# Shaping a minibinder against a bacterial N-acetyltransferase domain

The starting design is an 83-residue minibinder that lays one strand alongside a strand of its target, a bacterial N-acetyltransferase domain-containing protein, and rests two helices on the neighboring surface.

Target sequence: MTFWTAWDGDALLGCGALKSLGADHGEIKSMRTARAHLRKGVPQAVLTVLLNEAERRGYARINLETGSSPAFLPAHALYARNGFARCGPFGDYLPNAFSVFMSKALPVRPAW

Starting design: MKINFKILTDPKKPLKAAYKIHLRNAKLISKSEKEAREELKKELLQIRKEWEDNPAMQKLLTDDNIDKLVEEMSDESVDKLFQ

Modelled complex:
Amino acid sequence: MTFWTAWDGDALLGCGALKSLGADHGEIKSMRTARAHLRKGVPQAVLTVLLNEAERRGYARINLETGSSPAFLPAHALYARNGFARCGPFGDYLPNAFSVFMSKALPVRPAW
Amino acid sequence: MKINFKILTDPKKPLKAAYKIHLRNAKLISKSEKEAREELKKELLQIRKEWEDNPAMQKLLTDDNIDKLVEEMSDESVDKLFQ
């Protein structure tokens, strides 16, 4: 699992991680934003770095698990506008009322 | 604002960064020290689960270390504990 931290000078703004689920699948994990730095575009900036790395790794799909409560509606909107759609549980996840699962297909690499 | 990114390859650095984010968030949203400690412990257990396949992280986030970090609630505690 590879972990990124996001900074403005010495101020820690947030983080996120990319985990391999297999040869062509990834999972976004550990998405966190410091609440004192909300509305600065930090979640989008972190997500962009993770998606770029997933493409560089050649992943065909990237998945995530997030919360289901209203507090997570901004995260759902962020993921939706970046091409994620709701899906069933993936990997070793079981369905539960507190989780929303989302998935995004990544661009197909040229054949060789 | 320019956002700079750092990639962290050793489990101590991700752990310190995640702890400091959660410490600040727990203090900001909680009505009491008890509530803040409960929130922080929950997030440390979640970090341990996220890294379940990493033996080095499991050795860092023992029950004793989690309890100490939750009790002390400071940047200095995580920096000292995982020098």

The binder's Asn4, Lys6 and Leu8 form backbone hydrogen bonds with the target's Trp7, Thr5 and Phe3, while binder Phe5 sits against target Trp4, Ala6, Ala45, Val46 and Val49. The binder's first helix runs from target Phe3 to the loop carrying Arg32 and Arg35. From the second helix, Glu50 reaches target Ser30 and Arg32.

All structures and binding effects here are model predictions, and experiments might show something different. Each trial mutates the template, meaning the best design so far.

## 1. What does K6L/E50D do?

This pair is predicted to impair binding. In the template, strand residue Lys6 lies against target Trp7, and Glu50 forms a hydrogen bond with target Ser30 and a salt bridge with Arg32. The variant cannot be placed reliably, so its contacts are unknown. Aspartate may be too short to replace glutamate, but either mutation could be responsible.

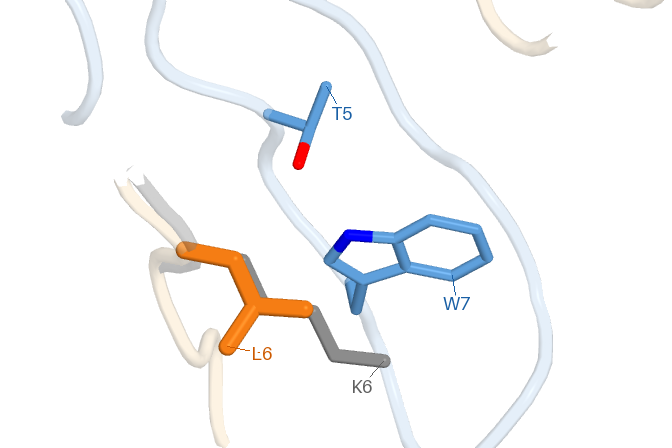
K6L beside target Thr5 and Trp7, with the old side chain in gray, the new one in orange and target residues in blue. Each close-up shows one of several predicted models, with close polar atoms joined by dashes; some don't hold up in repeat predictions, and the text doesn't count them.

## 2. How does M1R/H22D fare?

Predicted affinity decreases, and again the binding arrangement is uncertain. The binder's terminal Met1 had touched target Asp8 and Lys40, while His22 in the first helix hydrogen-bonded to target Arg32. Arginine near Lys40 could be repelled, or aspartate could weaken the helix, but neither idea can be checked without a dependable structure.

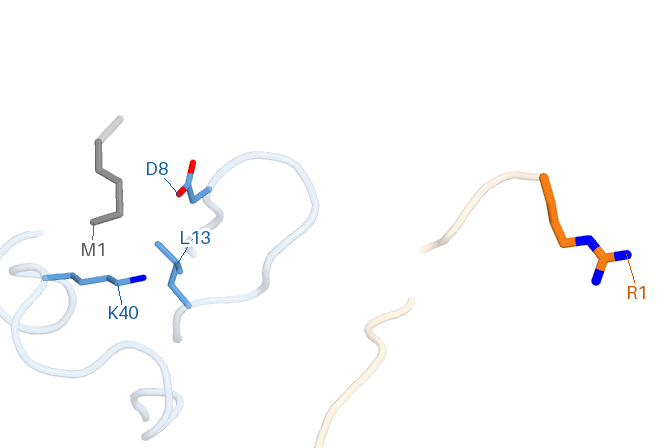
M1R near target Asp8, Leu13 and Lys40, with the variant overlaid on the earlier design's pose.

## 3. What happens with A18L?

The variant is predicted to bind far more tightly. Ala18, in the first helix, only grazes target Arg32, whereas leucine reaches target Phe3 and Cys15. It probably fills a hydrophobic gap that alanine leaves open, and it suits a helix well. A18L enters the template.

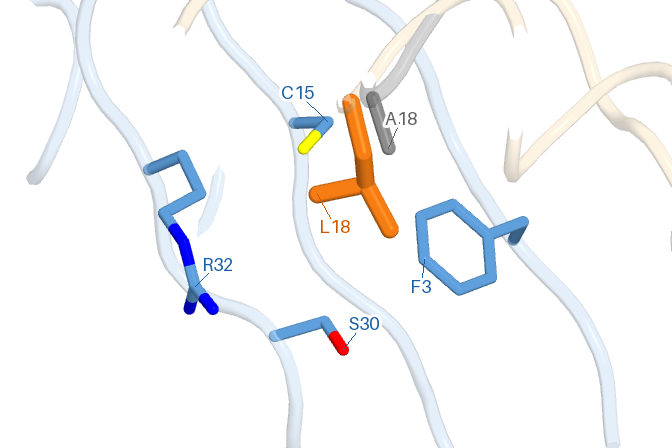
A18L with target Phe3, Cys15, Ser30 and Arg32.

## 4. What about A17I?

This mutation underperforms in silico. Ala17, also in the first helix, has slight contact with target Thr5 and Leu12. Isoleucine presses against both and adds Phe3 and Trp7, so lost contact does not explain the result. Its branch close to the backbone may sit awkwardly in this part of the helix. Alanine stays.

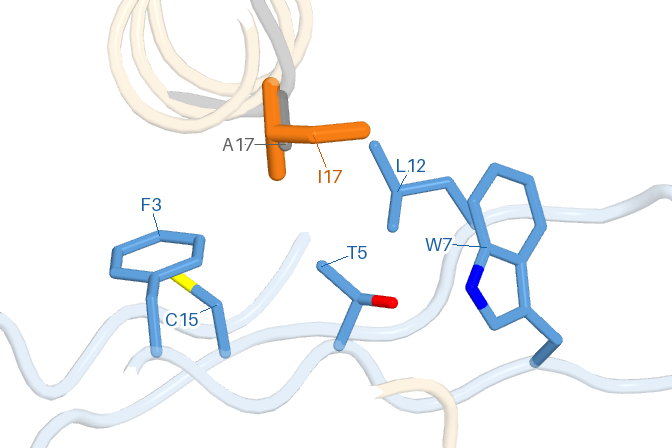
A17I among target Phe3, Thr5, Trp7, Leu12 and Cys15.

## 5. Does P14K/E72D change the prediction?

Together, these mutations are expected to enhance affinity. Lys14, in the first helix, lies against target Phe3 as proline did, and position 72 in the fourth helix has no lasting target contact in either form. Binder Ile7 gains a contact with target Thr2. Removing proline may let the helix and strand settle differently, though the two mutations cannot be credited separately. Both are carried forward.

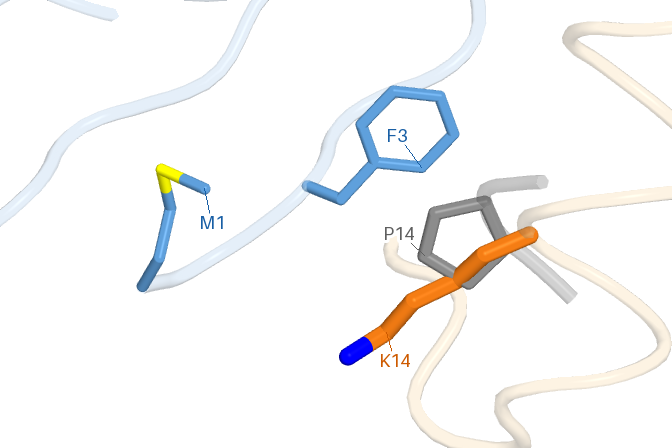
P14K beside target Met1 and Phe3.

## 6. What is the effect of F5W/I21P?

Predicted affinity decreases sharply. On the strand, Trp5 keeps phenylalanine's contacts with target Ala6, Ala45, Val46 and Val49 and adds Thr5. In the first helix, Pro21 loses isoleucine's whole hold on target Leu12, Gly14, Cys15 and Arg32. The binder's Met1 also leaves target Asp8, and its Ile3 leaves Leu13 and Val42.

Proline is a likely cause, since it cannot donate a helical backbone hydrogen bond, but the bulkier tryptophan could also displace the start of the chain.

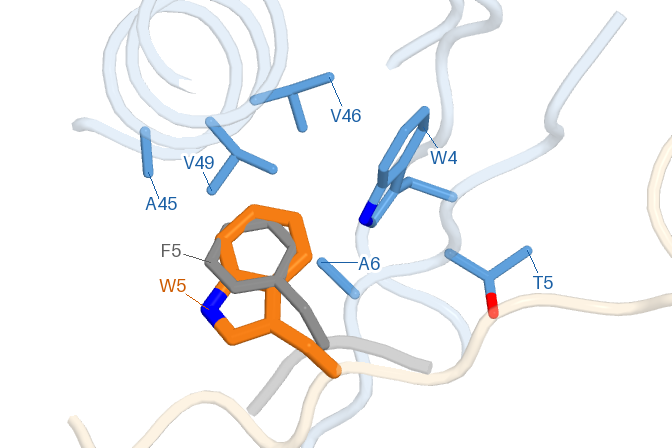
F5W with target Trp4, Thr5, Ala6, Ala45, Val46 and Val49.

## 7. How does L8Y/D53N compare?

The variant is predicted to bind more weakly. Tyr8 keeps leucine's backbone pairing with target Phe3 and its contacts with Phe3 and Thr5. Nearby, however, binder Lys6 loses a hydrogen bond to target Thr5, and Ile7 loses Thr2, which suggests that the ring disturbs the strand. Neutral Asn53, in a loop, also gives up aspartate's salt bridge with target Lys19. Either change could contribute.

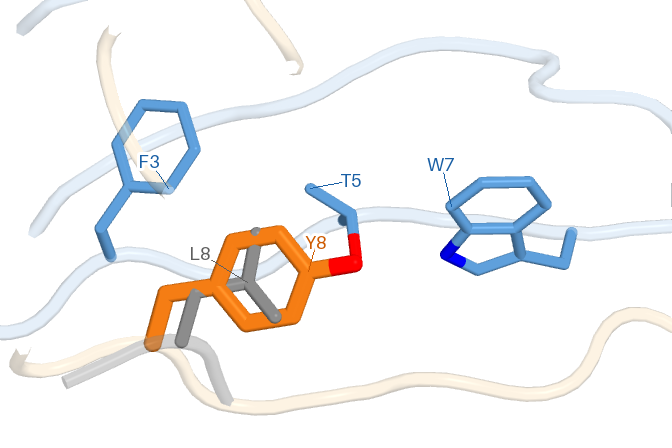
L8Y near target Phe3, Thr5 and Trp7.

## 8. Does K2L/L8V matter?

Predicted affinity is essentially unchanged. Position 2, just before the strand, only brushes target Trp7 and Asp8 as either lysine or leucine. Val8 preserves the backbone pairing and the contacts with target Phe3 and Thr5. Valine favors strands and is apparently large enough here. The template stays as it is.

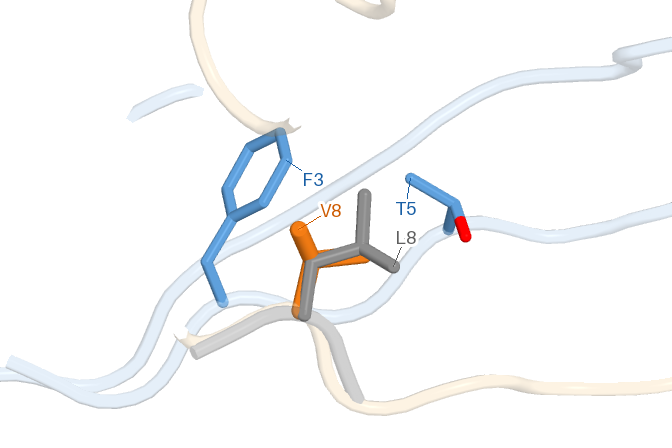
L8V against target Phe3 and Thr5.

## 9. What follows from K20V/D53Y?

This pair performs about as well as the template in silico and is not adopted. Val20, in the first helix, touches target Leu12 as lysine did. Tyr53 trades the salt bridge with target Lys19 for glancing contact with Lys19 and Asp92. That bridge therefore looks dispensable, which shifts suspicion in trial 7 toward tyrosine at position 8.

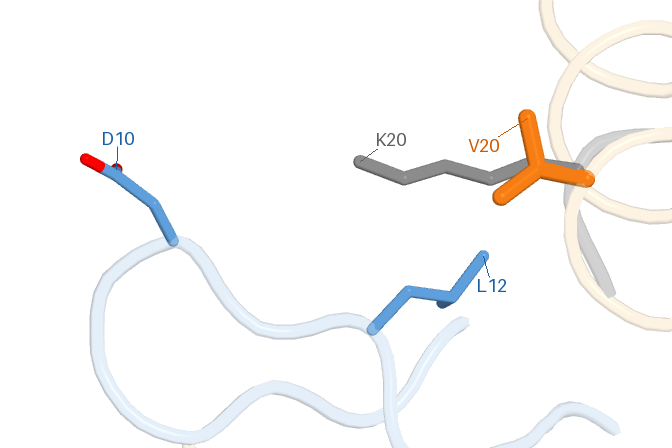
K20V near target Asp10 and Leu12.

## 10. What does Q46H do?

No clear change in binding is predicted. In the second helix, glutamine and histidine both merely skim target Arg32. The position seems too peripheral for this polar exchange to count, and Gln46 remains.

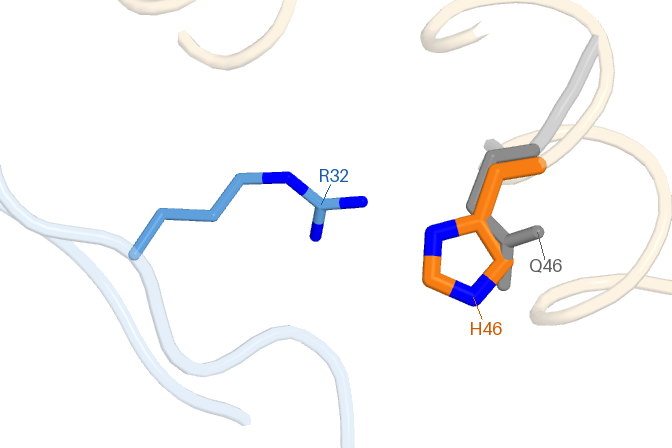
Q46H beside target Arg32.

## 11. How does L18I fare?

This mutation is expected to reduce affinity. In the current template, Leu18 touches target Phe3 and Arg32. Isoleucine keeps only Phe3, and a new contact between binder Asn25 and target Ala34 does not make up the difference. The two side chains are isomers, so shape is the likely explanation: leucine branches farther from the backbone and is better suited to a helix. Leucine stays.

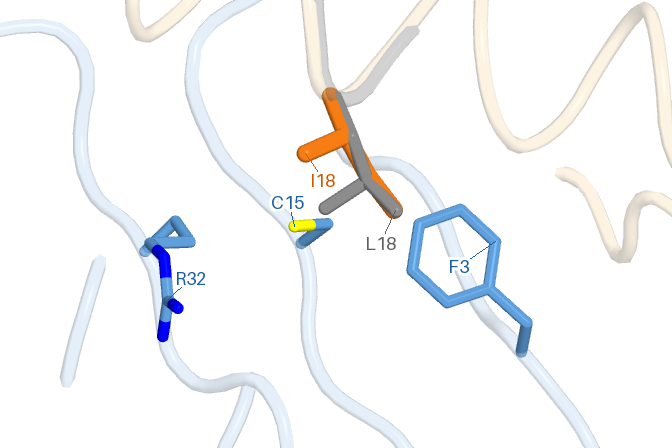
L18I with target Phe3, Cys15 and Arg32.

## 12. What happens with H22G/D75E?

The pair is predicted to improve binding. Gly22 gives up histidine's hydrogen bond and side-chain contact with target Arg32, while loop position 75 makes no persistent target contact before or after. Meanwhile Glu43, in the binder's second helix, gains a salt bridge with Arg32.

Removing the histidine ring may free the arginine to meet a charged partner, although a contribution from D75E cannot be excluded. Both mutations join the template.

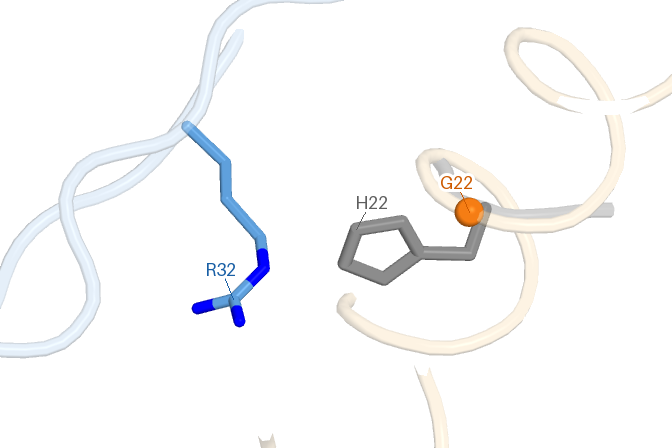
H22G next to target Arg32.

## 13. What is the effect of M1T/E43D?

Predicted affinity holds steady. Thr1 loses methionine's contact with target Asp8 and scarcely reaches Lys40. Asp43 keeps the salt bridge with target Arg32, while binder Ile47 gains contact with Arg32 and Glu50 with target Lys29. Either acidic side chain seems able to serve at position 43. The template is unchanged.

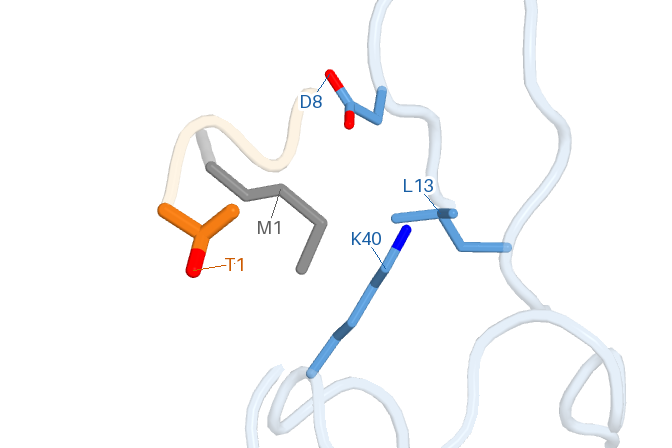
M1T near target Asp8, Leu13 and Lys40.

## 14. How does M1A/A17E compare?

The variant and the template come out roughly level in silico, so neither mutation is kept. Ala1 drops the contacts with target Asp8 and Lys40. Glu17 lies against target Thr5, Trp7 and Leu12, where alanine made only faint contact with Phe3, Thr5 and Leu12. A larger residue can apparently fit, so isoleucine's trouble in trial 4 may be its shape, though the templates differ.

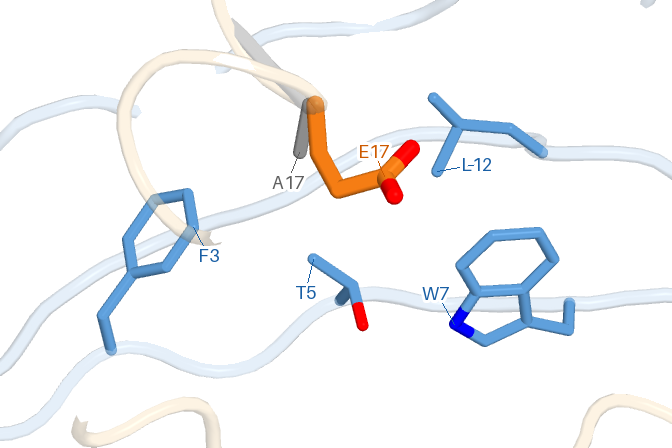
A17E among target Phe3, Thr5, Trp7 and Leu12.

## 15. Does M1F make a difference?

Binding is predicted to stay about the same. Phenylalanine touches target Asp8 and Lys40 just as methionine does. These charged neighbors probably offer little reward for extra hydrophobic surface, and Met1 is retained.

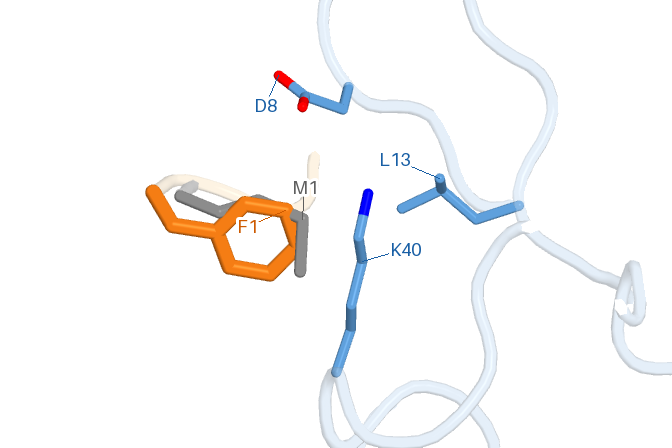
M1F with target Asp8, Leu13 and Lys40.

## 16. What about K14I?

This mutation has no appreciable effect on predicted affinity, and lysine stays. Isoleucine rests on target Phe3, as lysine did. A nonpolar contact, which lysine's carbon chain can also supply, seems sufficient. The improvement in trial 5 is thus unlikely to depend on lysine's charge.

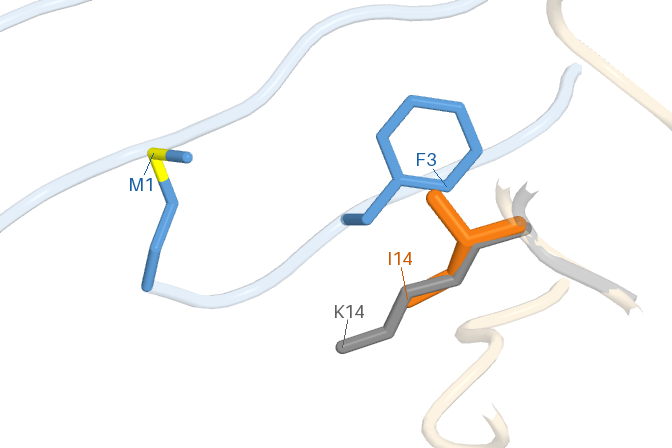
K14I beside target Met1 and Phe3.

## 17. What does L8A/E50K do?

The variant is predicted to bind much more weakly. Ala8 keeps the backbone pairing but loses leucine's side-chain contacts with target Phe3 and Thr5. Lys50 still hydrogen-bonds to target Lys29, but exchanges the Ser30 hydrogen bond and Arg32 salt bridge for bonds to target Glu65.

The first helix's contacts shift too. Binder Leu18 moves from Arg32 to Cys15 and Leu28 loses Ala36, while Ala17 gains Phe3 and Arg24 bonds to the backbone of Leu12. Both the reduced hydrophobic cover and the positive charge near Arg32 are plausible causes, and this trial cannot separate them.

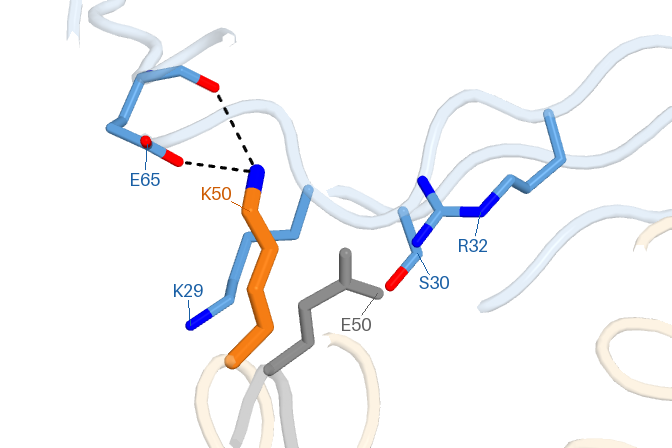
E50K with target Lys29, Ser30, Arg32 and Glu65.

## 18. How does N4M/D53S fare?

Predicted affinity is about equal to the template's, and the pair is not carried forward. Met4 keeps the hydrogen bond to target Trp7, which runs between backbones and needs no particular side chain. Ser53 replaces the salt bridge to target Lys19 with a hydrogen bond, again suggesting that charge is optional there.

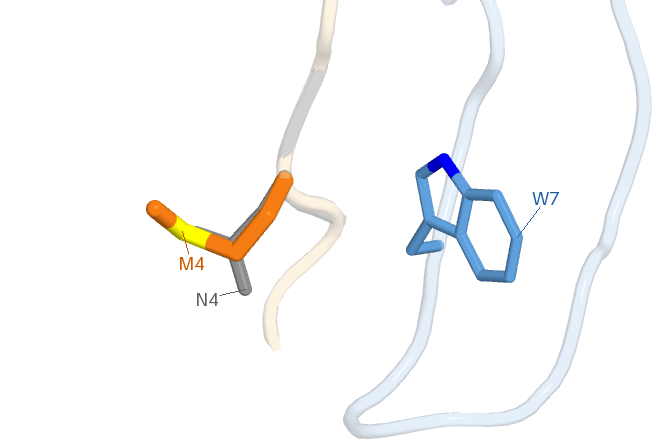
N4M beside target Trp7.

## 19. What happens with K6R?

The model predicts similar binding. Arginine preserves the strand's hydrogen bonds with target Thr5 and lies against Trp7. Both side chains are long and positively charged, a good match for an aromatic face, so they appear interchangeable. Lys6 stays.

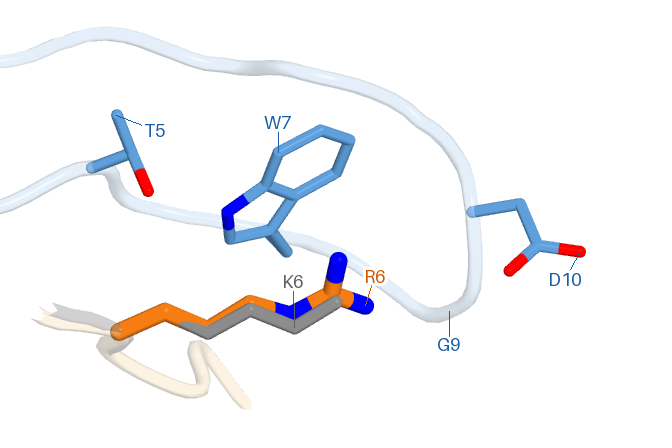
K6R with target Thr5, Trp7, Gly9 and Asp10.

## The final design

The best design is the template from trial 12, carrying P14K/A18L/H22G/E72D/D75E. It is predicted to bind far more tightly than the starting design, and its interface is modelled with confidence.

Final design: MKINFKILTDPKKKLKALYKIGLRNAKLISKSEKEAREELKKELLQIRKEWEDNPAMQKLLTDDNIDKLVEDMSEESVDKLFQ

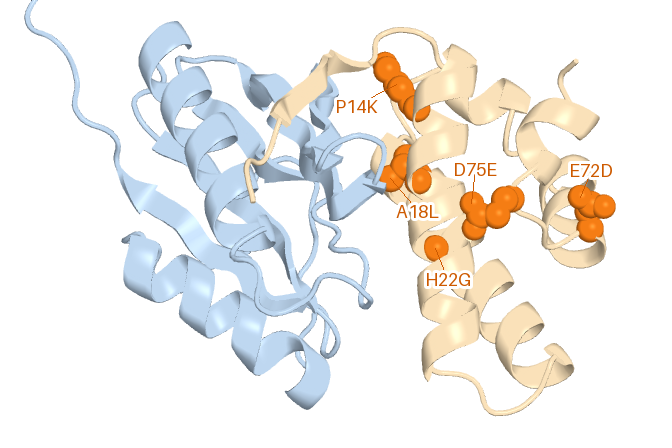
The final complex, with the target in pale blue, the binder in pale orange and side chains that differ from the start as orange spheres.

## What this target wants from a binder

The predictions favor a binder strand paired with the target's Phe3 to Trp7 stretch. Binder Ile3 and Phe5 cover the adjoining hydrophobic surface, lysine or arginine at position 6 lies on target Trp7, and leucine or valine at position 8 covers target Phe3 and Thr5.

In the first helix, the clearest preference is leucine at position 18, which beats both alanine and isoleucine beside target Phe3. Lysine or isoleucine serves at position 14. Ile21 covers target Leu12, Gly14 and Cys15, while Asn25, Leu28 and Ile29 hold the loop around target Arg35.

Around target Arg32, the predictions favor acidic partners: glutamate at binder position 50 and glutamate or aspartate at 43. Glycine at 22 may make room for that arrangement. Positions 1, 2, 4, 20, 46 and 53 accept several of the substitutions tried without a predicted gain.

Isoleucine at 17 or 18 is disfavored on its own. Proline at 21, tyrosine or alanine at 8, and lysine or aspartate at 50 also deserve caution, as do F5W, K6L, M1R, H22D and D53N, though each appears only in a pair that lowers predicted affinity. Across these models, a side chain's shape and the partner it leaves for Arg32 seem to matter more than how much of the target it touches.